The target is a BAG domain-containing protein from Pentapetalae.

Target sequence: MQAFAKRFGAVQNDRGKRKDFSPQDAALLIQINFRAYLIRRSKALRVLRELAVAKSKLKEIRAQFNNFSYQPHVARDAEERQRFSEKIIVLLLTVDAIEVR

Starting nanobody, numbered sequentially along the chain: QVQLQESGGGLVQAGGSLTLSCAVSGLDIDDYIFGWFRQAPGKEREFVAAIILRKGRPYYTDSVKGRFTISRDNAKNTVFLQMNSLKPEDTAVYYCAAVSLGRAPLALIDGGADYWGQGTQVTVSS

Backbone model:
């Protein structure tokens, strides 16, 4: 590593390769590192967006479940309970998939 | 080309056990979510079990929890469904399915899987 700007002149080579670390080389290294940073930030932002969508969906499922539970005449529908359970499972799979990427 | 092929179905008495296999070719199974689904005559296809093979955490529908186990062969591109304590209600055609990890999270619920097997019949007699 290097604070290359402050150590630019310290890089000298006995073999006559005094331009191994020119100002143009330093600029390229800055650009490469900045592009890598932008890629990492873009990936992090995508993960956060996906998690926000998953959180929003969880809130919707919880709201549907609470409303379903307050209506006893519909609370006995096994098919609706199964569909809620399946939505929860897919949401858990979604979170797991985000973690492994 | 991607192919998923189920095997191991058959006729078994209630209380018995059966192991289904899903042989996979044409994809890297560590890049997918794998699931088992089943369809009884006259009914819609329903979710049974799923796993992200890279992470190893399985999920099950309530009616099979504690009785069925989804797993993989570490040396081969094969996913299994071990079915124990079988009941007549478990009678169905069983399908394995794969969904890419890069796909939108909710596609599994509404859009189905990217790839499906042809199915294997499981019949549980009383």
């Amino acid at each position: 590593m290097q604070a290359f700007a402050k150590r630019f002149g310290a890089v000298q080579n006995d073999r006559g390769k005094r331009k191994d670390f020119s100002p143009q080389d330093a600029a390229l290294l800055i650009q490469i590192n900045f592009r890598a940073y932008l890629i990492r930030r873009s990936k992090a932002l995508r993960v956060l967006r996906e998690l926000a969508v998953a959180k929003s969906k969880l809130k919707e499922i919880r709201a549907q479940f609470n409303n379903f539970s307050y209506q006893p005449h519909v609370a006995r529908d096994a098919e609706e309970r199964q569909r809620f359970s399946e939505k929860i499972i897919v949401l858990l799979l979604t979170v797991d998939a985000i973690e492994v990427r | 080309q991607v192919q998923l092929q189920e095997s191991g179905g058959g006729l078994v008495q209630a209380g018995g056990s059966l192991t289904l296999s899903c042989a996979v070719s044409g994809l890297d199974i560590d890049d997918y979510i794998f699931g088992w689904f089943r369809q009884a005559p006259g009914k819609e296809r329903e979710f049974v079990a799923a796993i992200i093979l890279r992470k190893g955490r399985p999920y099950y529908t309530d009616s099979v929890k504690g009785r069925f186990t989804i797993s993989r062969d570490n040396a081969k591109n094969t996913v299994f469904l071990q079915m124990n304590s079988l009941k007549p209600e478990d009678t169905a055609v069983y399908y394995c399915a794969a969904v890419s990890l890069g796909r939108a999270p909710l596609a599994l619920i509404d859009g189905g899987a990217d790839y499906w097997g042809q199915g294997t019949q499981v019949t549980v007699s009383s």

Every structure and outcome here is a computer prediction, not a laboratory measurement.

Q: How would you characterise the predicted impact of I33R, Y59W and L106Y on the bound state, with the starting design as the reference?

A: It is greatly destabilised, and the mutant has no reliable pose. In the reference, binder Ile33 rests on target Leu93, while binder Tyr59 lies against target Ile89, Leu92 and Leu93 and hydrogen-bonds to Asp96. Arginine brings charge to this greasy patch and tryptophan lacks the hydroxyl, so either could be responsible. Binder Leu106 has no steady contact to lose.

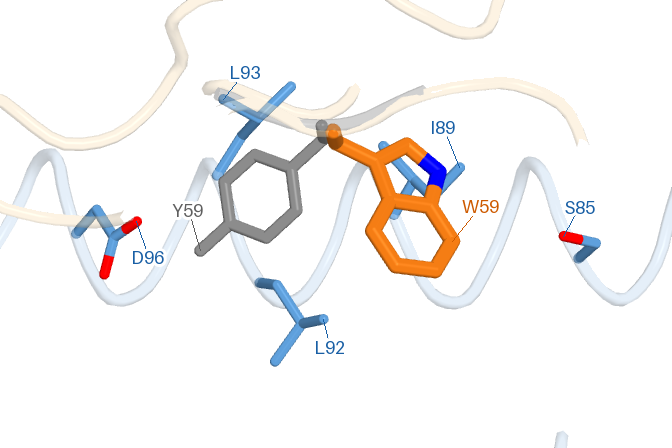
Y59W overlaid on the reference pose near target Ile89, Leu92, Leu93 and Asp96, with the old side chain gray, the new one orange and target residues blue. The close-ups each come from a single predicted structure, whose polar contacts are dashed; a bond that most other predictions lack is treated as absent in the text.

Q: Suppose someone swaps in I52V, K55D and L106M. Is that a predicted upgrade for binding?

A: No, a downgrade, with no dependable pose. Binder Ile52 normally touches target Leu93, Asp96 and Ala97. Binder Lys55 lies along target Asp96 and Val100 and forms a salt bridge with Glu99, so an aspartate there would probably be repelled by both acids.

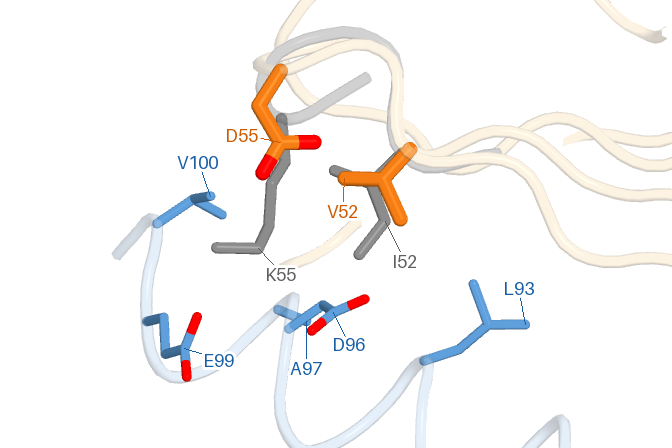
I52V and K55D overlaid on the reference pose near target Leu93, Asp96, Ala97, Glu99 and Val100.

Q: Imagine a mutant differing from the reference only by I52A, K55R and I109T. How does its predicted affinity compare?

A: It is roughly unchanged, though the pose shifts. Binder Ala52 only grazes target Leu93 and Ala97, Arg55 trades the salt bridge for hydrogen bonds to the backbone of target Asp96 and Ile98, and Thr109 meets target Glu86 instead of Val90. New salt bridges, from binder Asp31 to target Arg46 and binder Arg54 to target Glu50, may offset lost packing, although Arg54 also nears the like charge of Arg46.

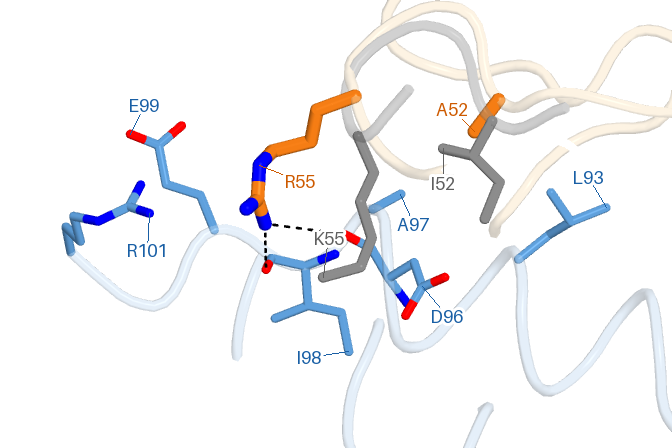
K55R and I52A near target Leu93, Asp96, Ala97 and Ile98, with the old binder overlaid on the new pose.

Q: Do R54Y, Y59N and L108I strengthen predicted binding?

A: No, it gets much weaker, and the pose is uncertain. In the reference, binder Arg54 hydrogen-bonds to the backbone of target Val100, and binder Leu108 touches target Val90. Both contacts are at risk, and asparagine is probably too small to cover the patch under binder Tyr59.

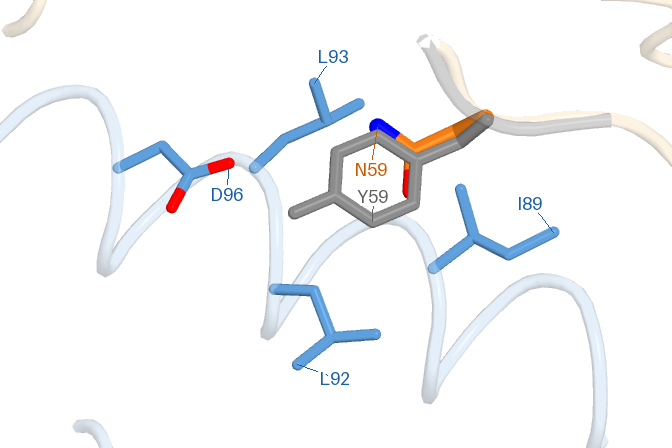
Y59N overlaid on the reference pose near target Ile89, Leu92, Leu93 and Asp96.

Q: Can the mutant with G102Y and A104D out-bind the reference in the prediction?

A: Yes, it can, and it becomes the reference. In CDR3, Gly102 only brushes target Arg101, whereas Tyr102 rests against it. Binder Ala104 has no steady partner, but Asp104 forms a salt bridge with target Lys57. Both mutations plausibly help by engaging basic target residues. Nearby, binder Pro105, Leu106 and Ile109 gain contacts with target Leu93, Val90 and Glu86 respectively, while framework Glu44 and Phe47 let go of target Arg83 and Glu86.

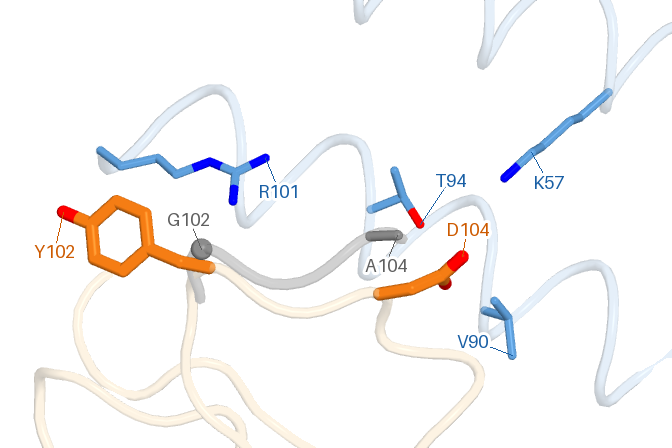
A104D and G102Y with target Lys57, Val90, Thr94 and Arg101.

Q: What is the predicted impact of L101K, Y102K and P105T on the bound state?

A: It is severely destabilised, leaving no trustworthy pose. In the reference, binder Leu101 nestles against target Ala97 and Val100, and binder Pro105 against target Leu93 and Thr94. Two lysines near target Arg101 probably bring repulsion, and losing proline may loosen the loop.

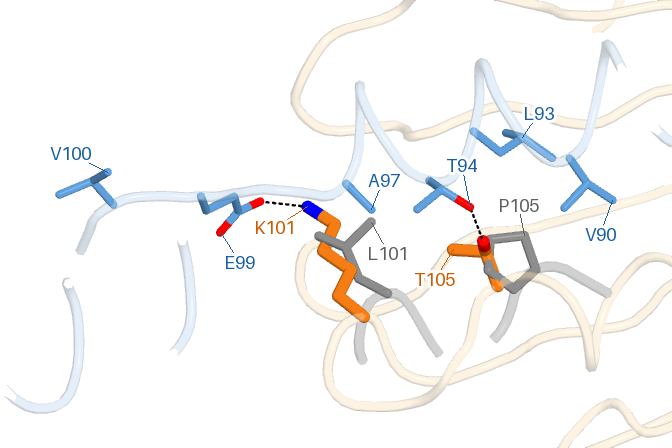
P105T and L101K with target Leu93, Thr94, Ala97 and Val100.

Q: Suppose I52P and Y59D go in. Is that an expected upgrade for binding?

A: No, a steep downgrade, and no clear pose emerges. Proline could distort CDR2 where binder Ile52 meets the target helix. Aspartate at binder position 59 replaces a ring and a hydrogen-bond donor with a charge likely to repel target Asp96.

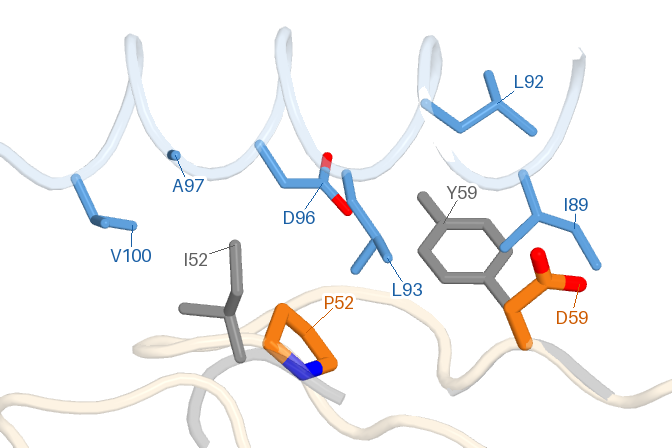
Y59D and I52P overlaid on the reference pose near target Leu92, Leu93, Asp96 and Ala97.

Q: Imagine changing only Y59M, L101K and P105Y. How does the predicted affinity compare?

A: It is far lower, with the pose unresolved. Methionine is hydrophobic but cannot reproduce binder Tyr59's hydrogen bond to target Asp96. Lysine again displaces a well-seated leucine, and tyrosine may be too bulky for the spot against target Leu93 and Thr94.

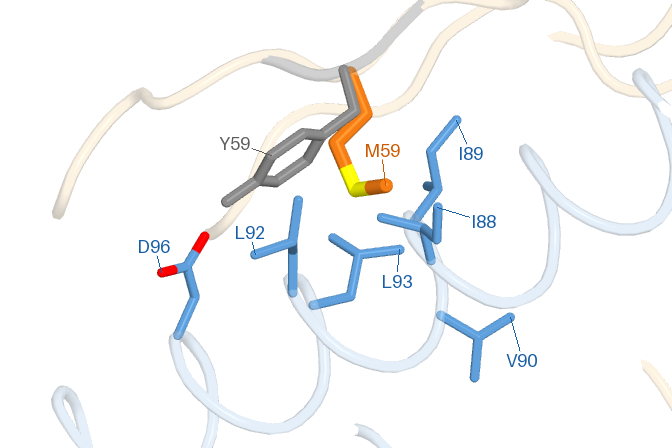
Y59M overlaid on the reference pose near target Ile89, Leu92, Leu93 and Asp96.

Q: Do I52L, V99L and L106E strengthen modelled binding?

A: Yes, they do, and all three carry forward. Binder Leu52 keeps isoleucine's contacts with target Asp96 and Ala97 but reaches Val100 instead of Leu93. Binder Glu106 touches target Val90 as leucine did, and binder position 99 has no steady contact either way. Binder Phe47 regains target Glu86, while binder Leu101 loses target Ala97. Leucine may fit position 52 better, but these exchanges do not clearly explain the gain.

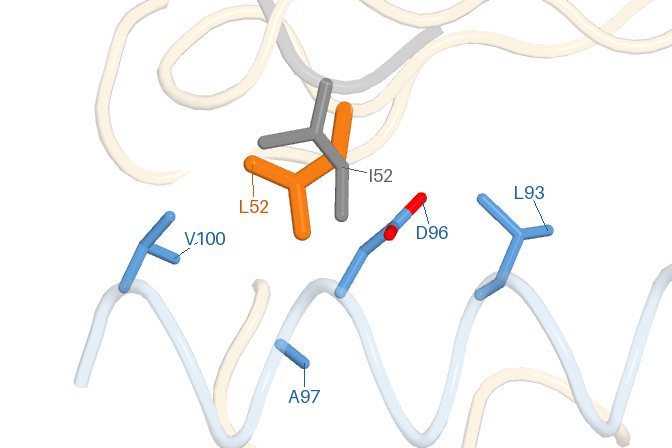
I52L with target Leu93, Asp96, Ala97 and Val100.

Q: Is the mutant with Y59R, D104Q and I109V predicted to out-bind the reference?

A: No, it falls far short. Binder Arg59 still covers target Ile89, Leu92 and Leu93, and replaces the hydrogen bond to Asp96 with a salt bridge. However, neutral Gln104 loses the salt bridge to target Lys57, and the shorter Val109 keeps target Val90 but loses Glu86. Those losses may matter, and arginine may also be a poorer cover than a ring.

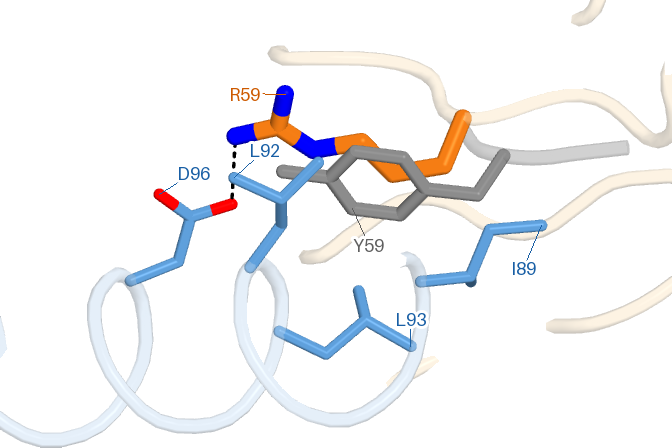
Y59R with target Ile89, Leu92, Leu93 and Asp96.

Q: How would you characterise the computed effect of Y59K, P105V and I109W on the bound state?

A: It is strongly destabilised, without a credible pose. Lysine could pair with target Asp96 but lacks binder Tyr59's flat face. Valine gives up binder Pro105's rigidity, and tryptophan may crowd target Glu86 and Val90, where binder Ile109 sits.

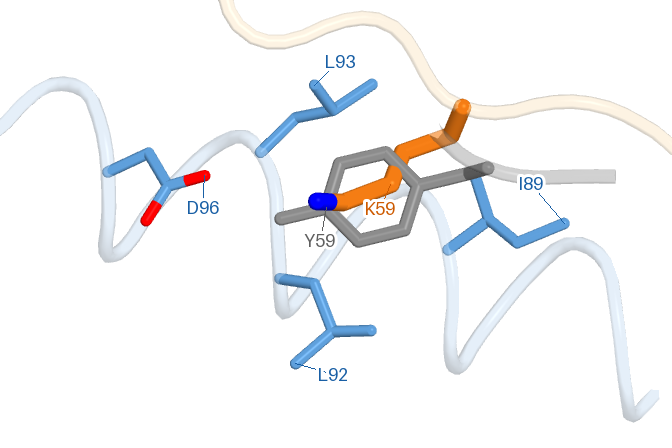
Y59K with target Ile89, Leu92, Leu93 and Asp96.

Q: Suppose someone introduces K55Y, R57D and L101R. Is binding predicted to get an upgrade?

A: No, a major downgrade, and the pose is in doubt. Tyrosine cannot keep binder Lys55's salt bridge to target Glu99. Binder Arg57 only skims target Asp96, but an aspartate there could repel it. Likewise, replacing binder Leu101 with arginine puts a like charge beside the target's own Arg101.

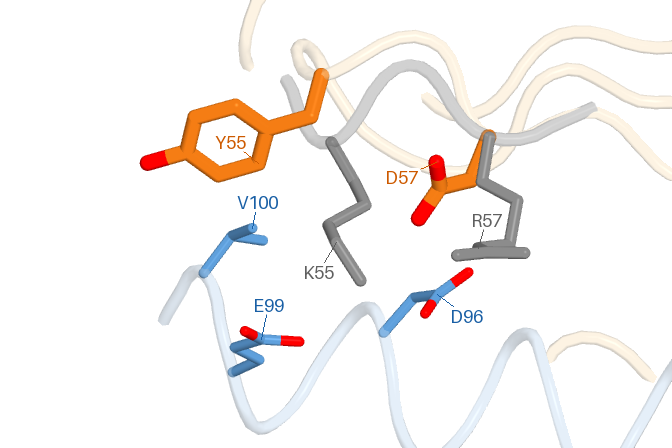
K55Y and R57D overlaid on the reference pose near target Asp96, Glu99 and Val100.

Q: Picture the reference altered only by K55R, Y59W and E106D. How does the expected affinity compare?

A: It is much lower, with no reliable pose. K55R keeps the charge facing target Glu99 and appeared earlier in a mutant that tied, while E106D shortens the side chain touching target Val90. Suspicion falls on Y59W, which removes the hydroxyl serving target Asp96, though it is not isolated.

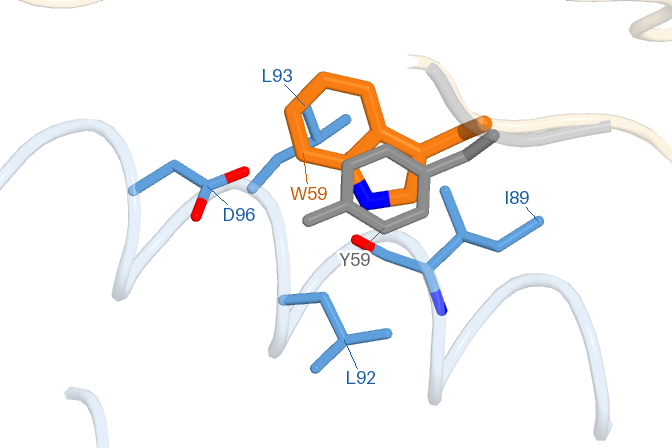
Y59W overlaid on the reference pose near target Ile89, Leu92, Leu93 and Asp96.

Q: Do L52D and D104E strengthen predicted binding?

A: No, it weakens sharply, and the mutant cannot be placed with confidence. Binder Leu52 lies against target Asp96, Ala97 and Val100, an unwelcoming spot for a negative charge. D104E keeps the charge that pairs with target Lys57 and looks milder, although its extra length could matter.

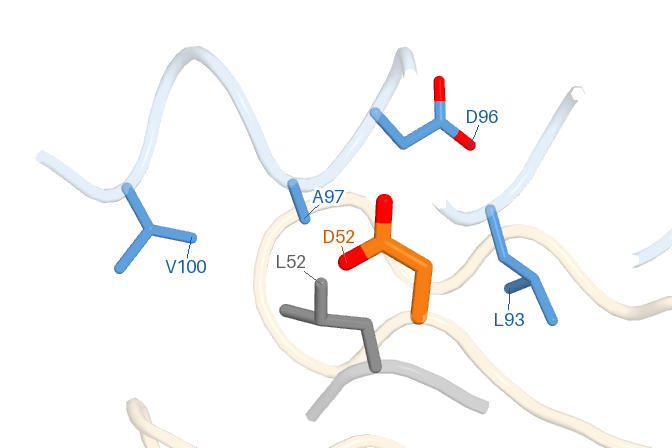
L52D with target Leu93, Asp96, Ala97 and Val100.

Q: Can the mutant with Y59W and L101F out-bind the reference in the model?

A: No, it falls far short and lacks a convincing pose. Both new residues are hydrophobic, so greasiness alone seems insufficient. Tryptophan changes the shape and bonding offered to target Leu93 and Asp96, and phenylalanine may not fit where binder Leu101 meets target Arg101.

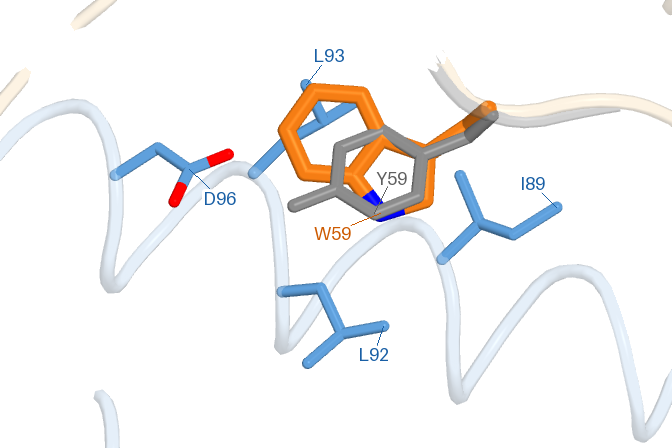
Y59W overlaid on the reference pose near target Ile89, Leu92, Leu93 and Asp96.

Q: What do I33V, K55S and Y59F do to the predicted bound state?

A: They destabilise it greatly, leaving the pose undefined. Phenylalanine keeps binder Tyr59's ring but cannot hydrogen-bond to target Asp96, and serine cannot form binder Lys55's salt bridge with target Glu99. Losing both links to the acids is a plausible cause, and valine also shortens binder Ile33's reach toward target Leu93.

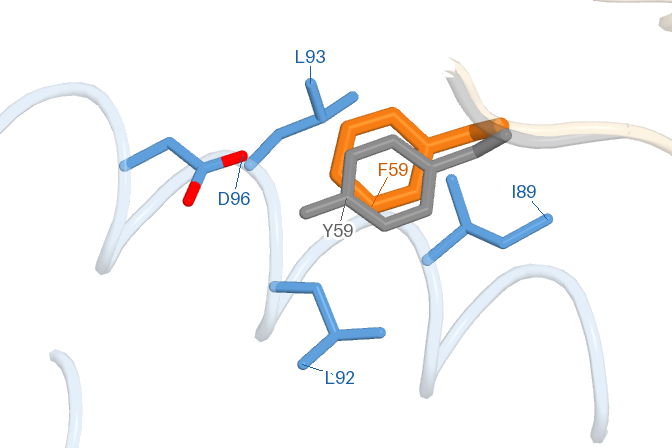
Y59F overlaid on the reference pose near target Ile89, Leu92, Leu93 and Asp96.

Q: Suppose someone swaps in L53I, S100D and D110S. Is that a predicted upgrade for binding?

A: Yes, an upgrade, and this mutant becomes the reference. None of these binder positions steadily touches the target before or after, so the effect is probably indirect, perhaps through loop shape. Binder Tyr102 gains a hydrogen bond to the backbone of target Arg101, binder Arg103's backbone also bonds to that residue, and binder Leu101 regains target Ala97. Binder Ile33 leaves target Leu93, and binder Tyr59 keeps only its hydrogen bond with target Asp96, no longer packing against it.

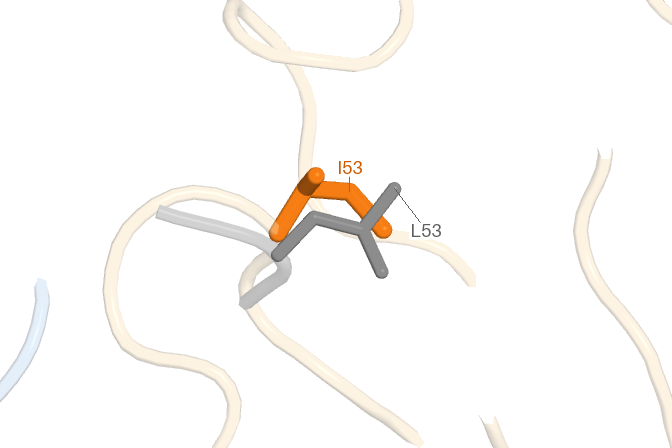
L53I, with no target residue close enough to be drawn.

Q: Imagine a mutant differing only by L52Y, L101A and P105Y. How does its predicted affinity compare?

A: It is far lower, with no dependable pose. Alanine removes most of the side chain with which binder Leu101 touches target Ala97, Val100 and Arg101. The tyrosines may overfill the places that binder Leu52 and Pro105 occupy along the helix.

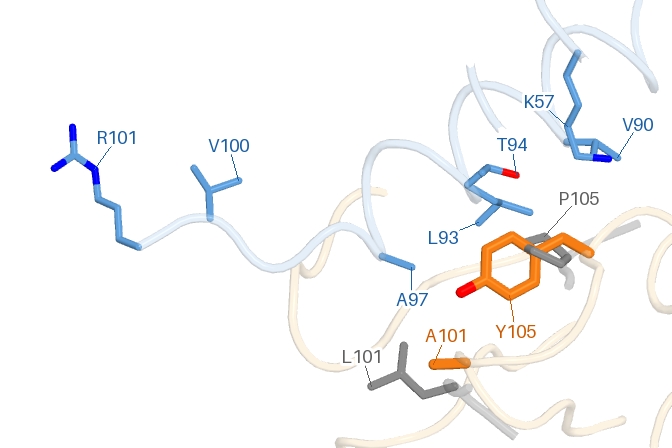
P105Y and L101A with target Leu93, Thr94, Ala97, Val100 and Arg101.

The best design overall carries I52L, L53I, V99L, S100D, G102Y, A104D, L106E and D110S. It is predicted to bind far better than the start, with moderate confidence in its interface.

Final sequence: QVQLQESGGGLVQAGGSLTLSCAVSGLDIDDYIFGWFRQAPGKEREFVAAILIRKGRPYYTDSVKGRFTISRDNAKNTVFLQMNSLKPEDTAVYYCAALDLYRDPEALISGGADYWGQGTQVTVSS

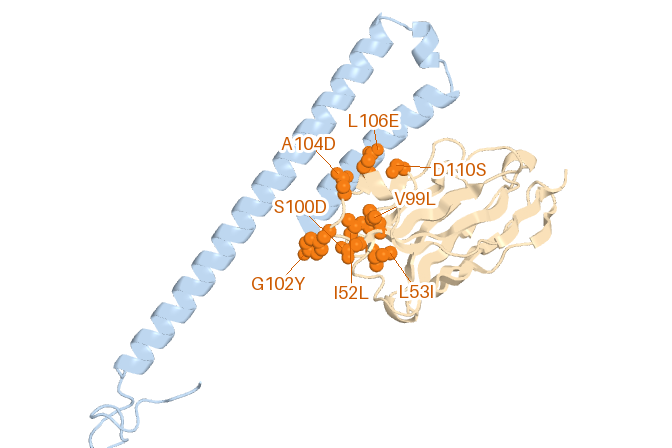
The final complex, with the target pale blue, the binder pale orange and side chains that differ from the start as orange spheres.

The predictions favor a binder that covers the target helix from Glu86 to Val100 with closely fitting, largely nonpolar side chains: Phe47 on target Glu86 and Ile89, Ile109 on Glu86 and Val90, Pro105 on Leu93 and Thr94, and Leu52 and Leu101 on Ala97 and Val100. Binder Tyr59 appears central, offering a ring to target Ile89, Leu92 and Leu93 and a hydroxyl to Asp96. Every mutant replacing it fares far worse, though each carries other mutations too.

Around that core, the predictions favor complementary polar partners: binder Lys55 for target Glu99, Asp104 for target Lys57, Arg54 for the backbone of target Val100, and Tyr102 for target Arg101. Since mutations always come in groups, individual roles remain inferences. The changes to avoid appear to be acids facing target Asp96 and Glu99, positive charges beside target Arg101, bulky rings at binder positions 52, 101, 105 and 109, and the loss of Tyr59 or Pro105.